# Nanobody design against a cellobiose-specific IIB component

The target is the cellobiose-specific IIB component of a PTS system from Bacillaceae.

Target sequence: MKRILLACSAGMSTSMVVSKMKKAAETLGEEYYIYAIPEGAIEEELQAHHDEVVVIMLGPQVRFARRATEKRAAPYGIPVDVMDVRLYGTADGEKLLQKALQLAKQRQ

Starting nanobody, numbered sequentially like the target: EVQLQESGGGLVQAGGSLRLSCAASGSISSALSMGWYRQAPGKQREVVAVIYRDGSTAYVDSVKGRFTISRDNAKNTVYLQMNSLKPEDTAVYYCNVLRPGRGVKFEWGKGTLVTVSS

Folding the sequences together gives this model.
Amino acid sequence: MKRILLACSAGMSTSMVVSKMKKAAETLGEEYYIYAIPEGAIEEELQAHHDEVVVIMLGPQVRFARRATEKRAAPYGIPVDVMDVRLYGTADGEKLLQKALQLAKQRQ
Amino acid sequence: EVQLQESGGGLVQAGGSLRLSCAASGSISSALSMGWYRQAPGKQREVVAVIYRDGSTAYVDSVKGRFTISRDNAKNTVYLQMNSLKPEDTAVYYCNVLRPGRGVKFEWGKGTLVTVSS
Repeated sequence: MKRILLACSAGMSTSMVVSKMKKAAETLGEEYYIYAIPEGAIEEELQAHHDEVVVIMLGPQVRFARRATEKRAAPYGIPVDVMDVRLYGTADGEKLLQKALQLAKQRQ
Repeated sequence: EVQLQESGGGLVQAGGSLRLSCAASGSISSALSMGWYRQAPGKQREVVAVIYRDGSTAYVDSVKGRFTISRDNAKNTVYLQMNSLKPEDTAVYYCNVLRPGRGVKFEWGKGTLVTVSS
């Protein structure tokens, strides 16, 4: 039900990060829909699912879109952050999930 | 599928301006985003500018204030106005489009070379 929305750049794959974050969430016994979309699709995704999205995590390659994404997410109180480049590059699903959940709890 | 063709590249002196165009073979009115990327020799392709369906834009910091992305849906064309060009802007410039639908798909152009001399 609750959604953790990851966003990636054109031509980049985030599937390994998604897989590792899903595994970490299962270990914690928590139910999250963790998925990735292209950064340009975020507005359409929020129009459809903003009630369920609890956090948006941008890949390091789409850092340039942070402010635009924050502006789009602000009416819904959804926090936005950029994934750490080292955590993203090593697909550290546990630490990325921890950061996503910390942000989701901050409420905006 | 939509095919993309860039034009407007060339040689220009530092401080000069160029306007790049990217013509699409089909409608871009439903595109979720369109963007310009560049690749300098020996470097990875990097984002330059993106324009979203709602008309808002985002730029990499190194080009903010100098470059402007815009689109004309009636002409199926996206533009990059490049002012105050610097030698470090030398690269092959590519446009892309992100179209909605199952599997959300990127289409890429073939690129146009921009060379900025000092």

Every structure and outcome described here is a computational prediction, and no binding has been measured.

## CDR3 and CDR1

The first candidate carries P100A in CDR3. The starting design has no reliable pose, so Pro100 has no known partner on the target. The candidate ranks lower, and the start remains the baseline. Its pose is equally uncertain, leaving no contacts to explain the difference.

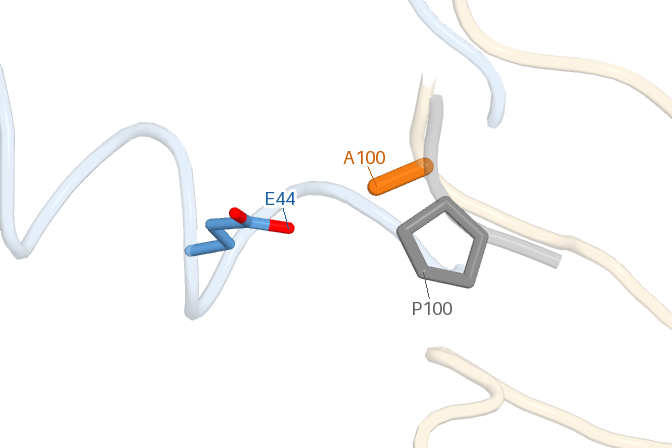
P100A near the target's Glu44, with the old side chain in gray, the new one in orange and target residues in blue. In every panel, a dashed line is a polar contact in that particular model; the discussion ignores those that don't recur across predictions.

S33A removes a hydroxyl group from CDR1, where Ser33 likewise has no assignable contacts. Predicted binding is improved, and this becomes the baseline. The nanobody now settles into a pose, with Ala33 grazing the target's Gly40. A small nonpolar group may suit this spot because glycine offers no side chain to pair with a hydroxyl.

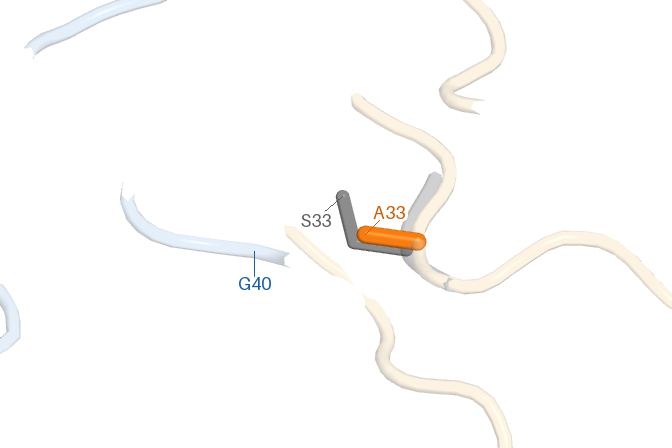
S33A beside the target's Gly40.

## CDR2 and the neighbouring loops

Y59W enlarges a CDR2 aromatic residue that only brushes the target's Phe64. The ranking is essentially unchanged, so Tyr59 stays. Tryptophan makes the same marginal contact, suggesting that its larger ring finds little extra surface here.

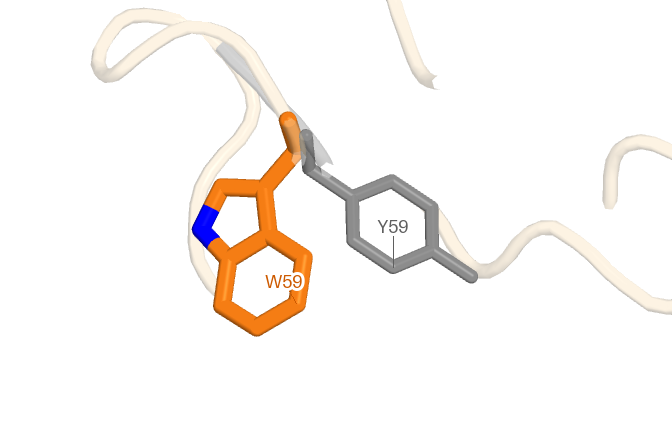
Y59W, with no target residue close enough to be drawn.

V50F + F106D alters two hydrophobic contacts: Val50 in CDR2 rests against the target's Phe64, and Phe106 in CDR3 against its Ala10 and Pro38. The candidate ranks far lower and is set aside. It has no dependable pose. A ring at position 50 may crowd Phe64, and aspartate at 106 would put a charge against nonpolar surface, but the two effects cannot be separated.

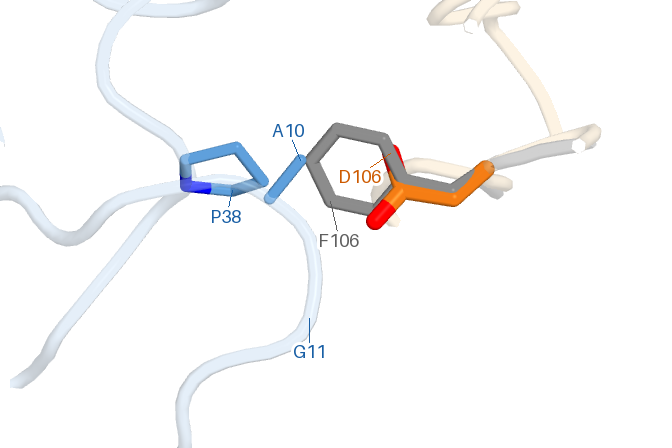
F106D laid onto the baseline pose, with the target's Ala10, Gly11 and Pro38.

R53K exchanges one positive side chain for another at a CDR2 position with no persistent target contact. Predicted binding is about the same, and Arg53 is retained. Lysine finds no lasting partner either, consistent with the lack of effect.

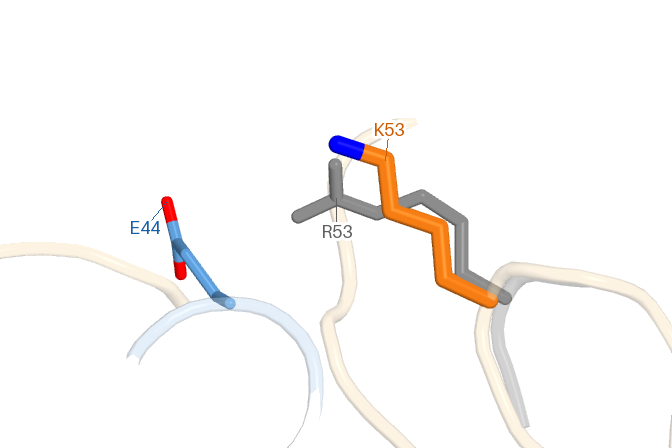
R53K near the target's Glu44.

L32A + Y52S shortens two side chains. Leu32 in CDR1 lies against the target's Ala41 and Glu44, while Tyr52 in CDR2 hydrogen-bonds to its Glu39 and packs against Glu39, Gly40 and Arg72. Predicted binding is greatly reduced, and the baseline stands. The model can no longer place the nanobody reliably, probably because so much packing surface is gone, though neither mutation can be singled out.

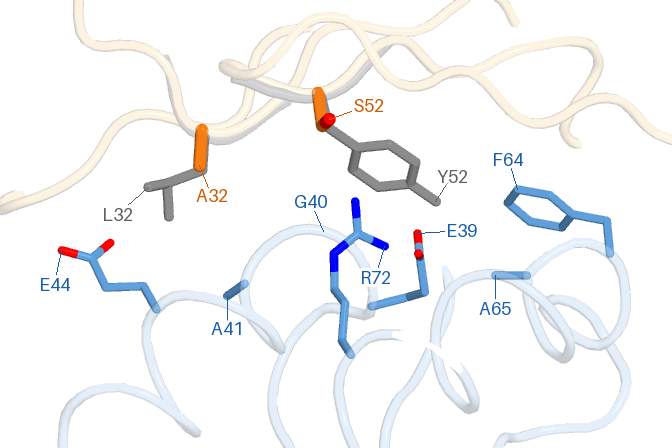
L32A + Y52S laid onto the baseline pose, with target residues including Glu39, Gly40, Ala41, Glu44 and Arg72.

S56L replaces a CDR2 serine that hydrogen-bonds to the target's Arg72. This candidate ranks higher and is carried forward. Leu56 packs against Ala68 and Arg72 on a target helix. Elsewhere, the nanobody's Arg53 gains a salt bridge to the target's Glu43, while its Tyr37 loses contact with Ala10. Covering an alanine and the aliphatic stem of an arginine plausibly offers more than a hydrogen bond for which water can compete, and the new salt bridge may contribute.

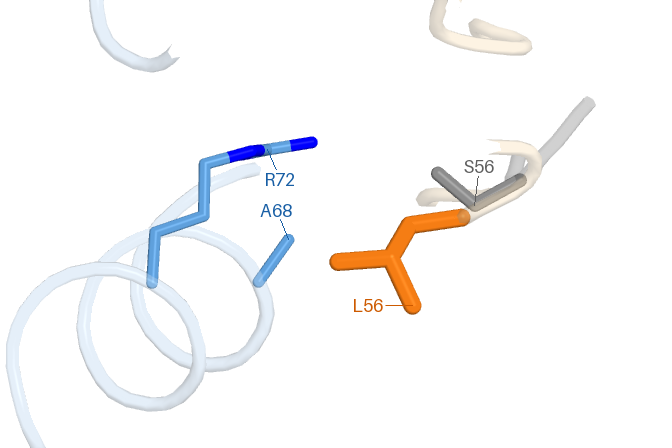
S56L with the target's Ala68 and Arg72.

Y52W + L56T changes both the tyrosine that engages the target's Glu39, Gly40 and Arg72 and the leucine that covers Ala68 and Arg72. It ranks well below the baseline and is dropped. No reliable pose emerges. Tryptophan is bulkier than tyrosine and lacks its hydroxyl, while threonine is shorter and more polar than leucine, so either could disturb the fit.

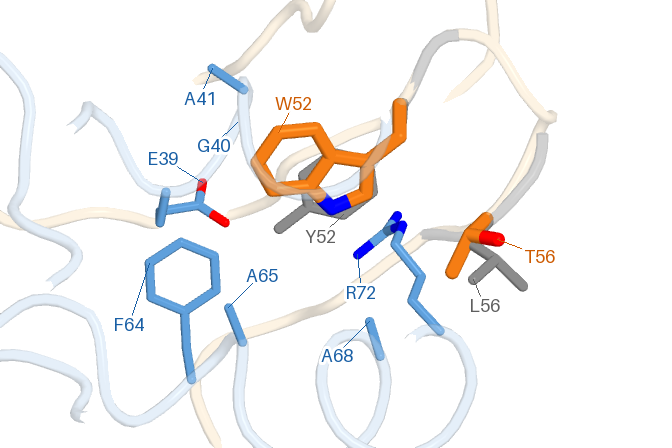
Y52W + L56T laid onto the baseline pose, with target residues including Glu39, Gly40, Ala68 and Arg72.

## The surfaces around the target's Pro38 and Phe64

V104A trims a CDR3 valine that sits against the target's Pro38. The result is better predicted binding and a new baseline. Ala104 makes only glancing contact with Pro38, so the contacts alone do not explain the gain. Removing the branched side chain may let the loop settle more easily.

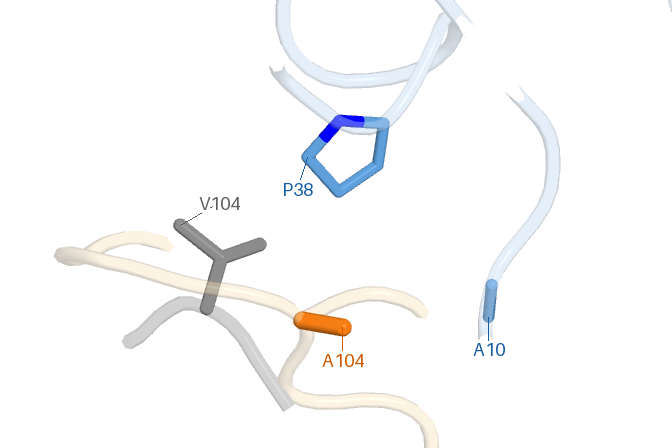
V104A with the target's Ala10 and Pro38.

Y59W + F106L revisits Tyr59, still at the edge of the target's Phe64, together with Phe106, which covers its Ala10 and Pro38. The pair ranks higher, and both mutations enter the baseline. Trp59 now packs against the target's Arg67, and Leu106 keeps the Ala10 contact but leaves Pro38. The nanobody's Asp54 also comes to rest on Glu43, while its Leu98 loses contact with Ala41. An indole is a good partner for arginine, and leucine preserves the nonpolar character of position 106. Y59W alone was neutral in an earlier baseline, however, and F106L has not been tested alone, so the gain belongs to the pair.

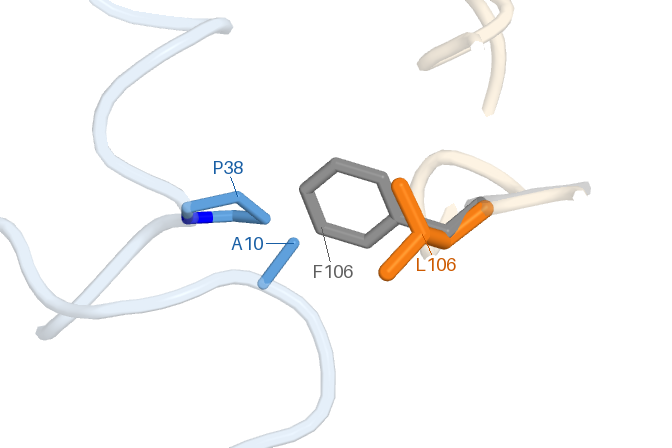
F106L with the target's Ala10 and Pro38.

## CDR2 along the target's helices

R53I + L56S replaces Arg53, salt-bridged to the target's Glu43, and Leu56, which in the present baseline lies against Ala68 and Lys71. Predicted binding falls sharply, and neither mutation is kept. The nanobody adopts a different pose, in which Ile53 has no stable partner and Ser56 hydrogen-bonds to the target's Arg86. Losing a charge pair and a hydrophobic contact together may leave too little to hold the earlier orientation.

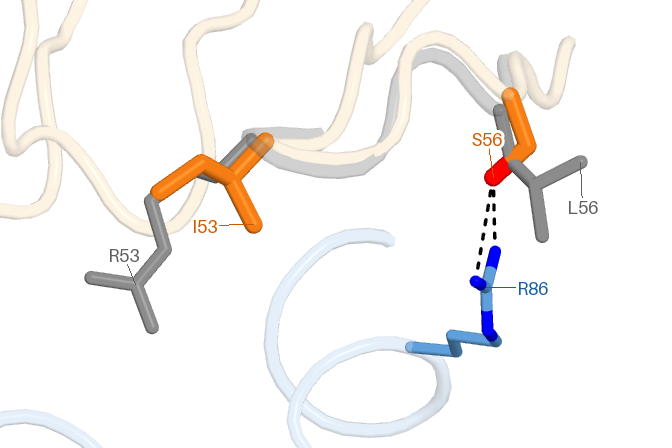
R53I + L56S with the target's Arg86, the old binder laid onto the new pose.

S29A + L56S combines the same substitution of Leu56, over the target's Ala68 and Lys71, with a change at Ser29, a CDR1 residue without lasting target contact. The candidate ranks much lower and is discarded. Ala29 stays out of the interface, and Ser56 recovers its hydrogen bond to the target's Arg72. The nanobody's Asp54 and Trp59 lose their packing on Glu43 and Arg67, respectively, and its Lys64 approaches the similarly charged Arg67. Given the earlier gain from S56L, loss of the leucine is the likelier cause, although S29A is not tested separately.

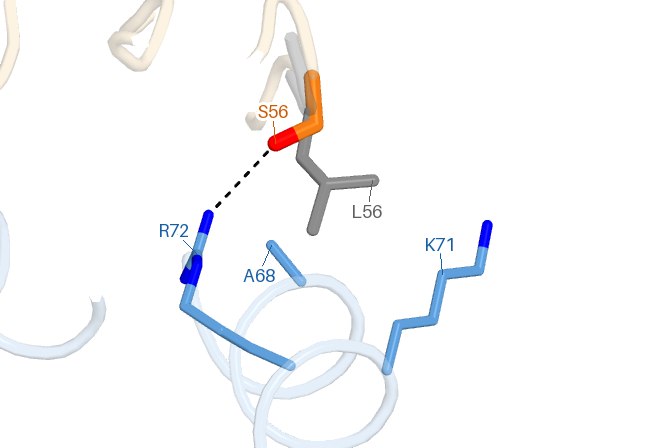
L56S with the target's Ala68, Lys71 and Arg72.

R53F + T57H puts rings in place of Arg53, the partner of the target's Glu43, and Thr57, whose backbone hydrogen-bonds to its Arg67. The baseline holds, as predicted binding is much reduced. The candidate's placement is uncertain. Phenylalanine cannot form the salt bridge, and histidine might displace the backbone at 57, but their shares of the loss are unknown.

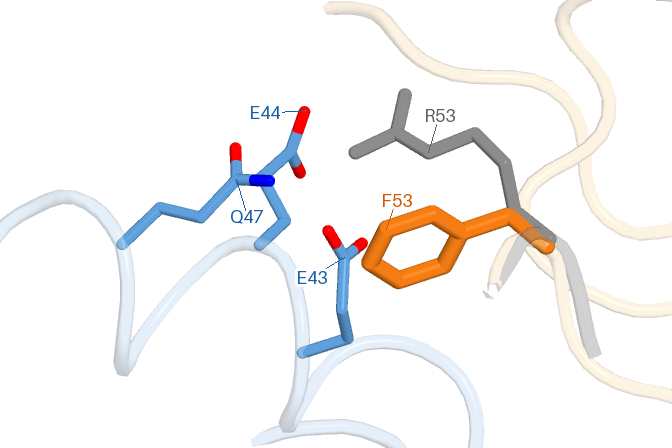
R53F laid onto the baseline pose, with the target's Glu43, Glu44 and Gln47.

## The surface around the target's Glu39 and Gly40

Y52A removes the ring and hydroxyl of Tyr52, which in this baseline hydrogen-bonds to the target's Glu39 and lies over Glu39 and Gly40. It ranks far lower and is not retained. This single mutation is enough to abolish a well-defined pose, which suggests that the tyrosine anchors the interface.

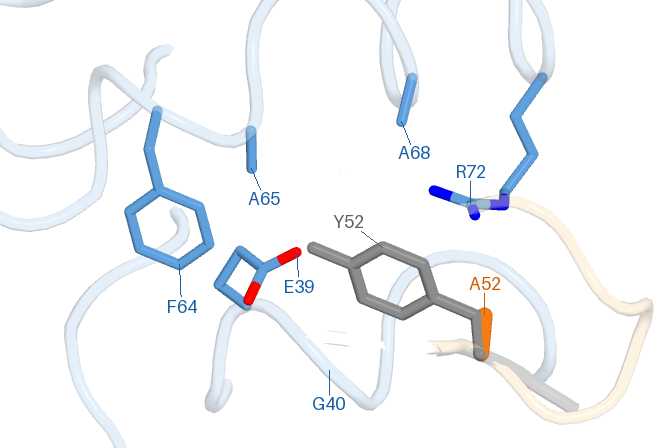
Y52A laid onto the baseline pose, with target residues including Glu39, Gly40 and Arg72.

Y52K replaces the same tyrosine, over the target's Glu39 and Gly40, with a long, positively charged side chain. Predicted binding drops steeply, so Tyr52 stays. Again there is no reliable pose. Lysine could in principle pair with Glu39, but it offers no flat face to Gly40 and may bring its charge near the target's Arg72.

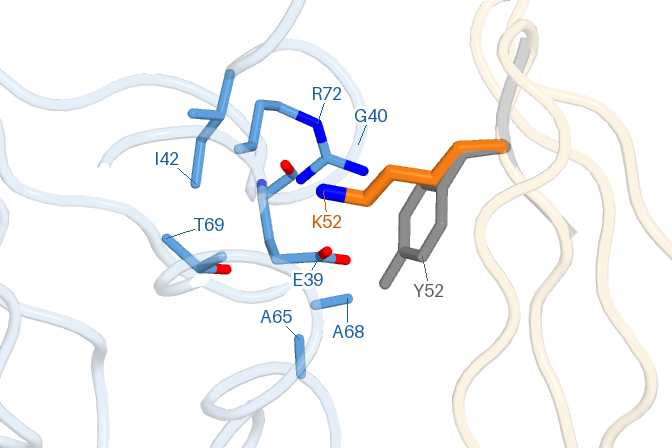
Y52K laid onto the baseline pose, with target residues including Glu39, Gly40 and Arg72.

A33P + L98R changes two residues beside the target's Gly40: Ala33 in CDR1 touches it lightly, and Leu98 in CDR3 packs against it. The pair ranks far below the baseline and is left behind. Pro33 and Arg98 keep those respective contacts, but their surroundings shift. The nanobody's Leu32 loses Ala41 and Glu44, and its Tyr52 leaves Gly40 and gains contact with Ala68. Its Asp54 forms a backbone hydrogen bond with the target's Glu43, while their negative charges come close together. Proline's rigidity or arginine's bulk and charge could each have unsettled this closely packed region.

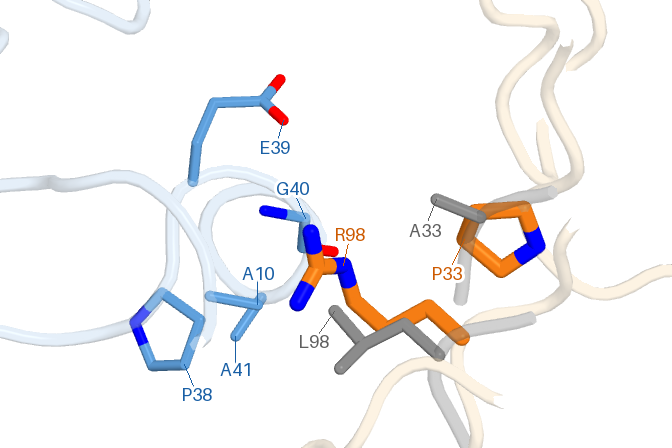
A33P + L98R with the target's Ala10, Pro38, Glu39, Gly40 and Ala41.

Y52N substitutes a short amide for the tyrosine that contacts the target's Glu39 and Gly40. Predicted binding is severely reduced, and the baseline is unchanged. The model finds no dependable pose. Asparagine can donate hydrogen bonds but lacks tyrosine's reach and ring. Taken together, the variants at position 52 suggest that ring shape and hydroxyl placement matter jointly.

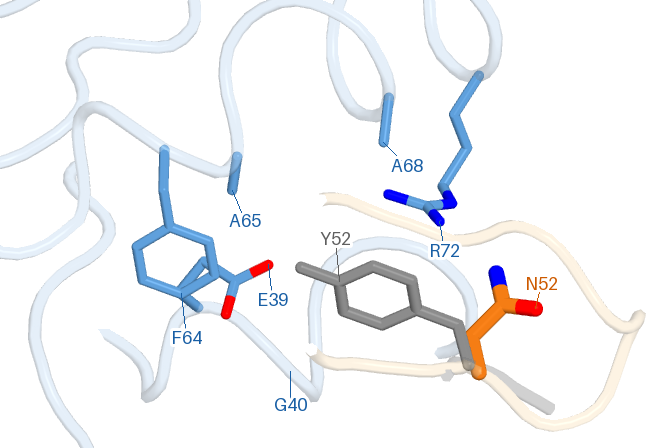
Y52N laid onto the baseline pose, with target residues including Glu39, Gly40 and Arg72.

## The interface as a whole

The best design carries S33A + S56L + Y59W + V104A + F106L. It ranks far higher than the start, and its interface is predicted with confidence.

Final sequence: EVQLQESGGGLVQAGGSLRLSCAASGSISSALAMGWYRQAPGKQREVVAVIYRDGLTAWVDSVKGRFTISRDNAKNTVYLQMNSLKPEDTAVYYCNVLRPGRGAKLEWGKGTLVTVSS

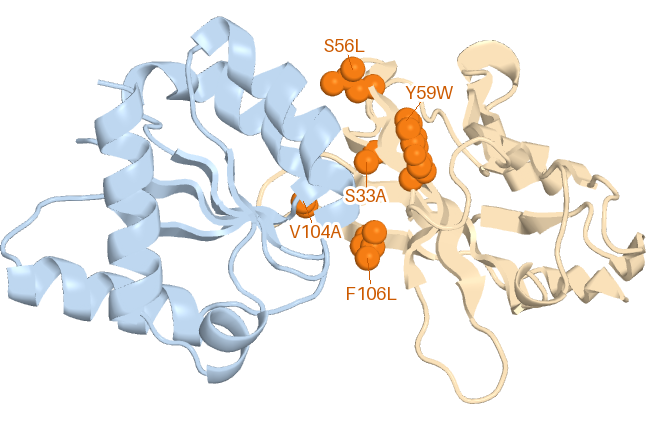
The final complex, with the target in pale blue, the nanobody in pale orange and side chains that differ from the start as orange spheres.

The predictions favor a binder that lays CDR2 along the target's helices at Glu39 to Glu44 and Phe64 to Arg72. The clearest preferences are for tyrosine at binder position 52, covering Gly40 and hydrogen-bonding to Glu39, and for leucine over serine at 56, against Ala68 and Lys71. Complementary charges accompany them: the binder's Arg53 pairs with Glu43, and its Asp54 with Arg72. The target's Arg67 receives a backbone hydrogen bond from Thr57 and packing from Trp59.

Around this core, the predictions favor nonpolar side chains of modest size. The binder's Val47, Val50 and Ala58 meet Phe64, its Leu32 covers Ala41 and Glu44, its Leu98 rests on Gly40, and its Leu106 on Ala10. Alanine is preferred to serine at binder position 33 and to valine at 104.

The main thing to avoid is replacing Tyr52, since alanine, lysine and asparagine each cost the modelled pose. Paired mutations support more tentative cautions against shortening Leu32 or Leu56, removing the charge at 53, adding bulk at 50 or 57, placing proline at 33, and introducing charges at 98 or 106.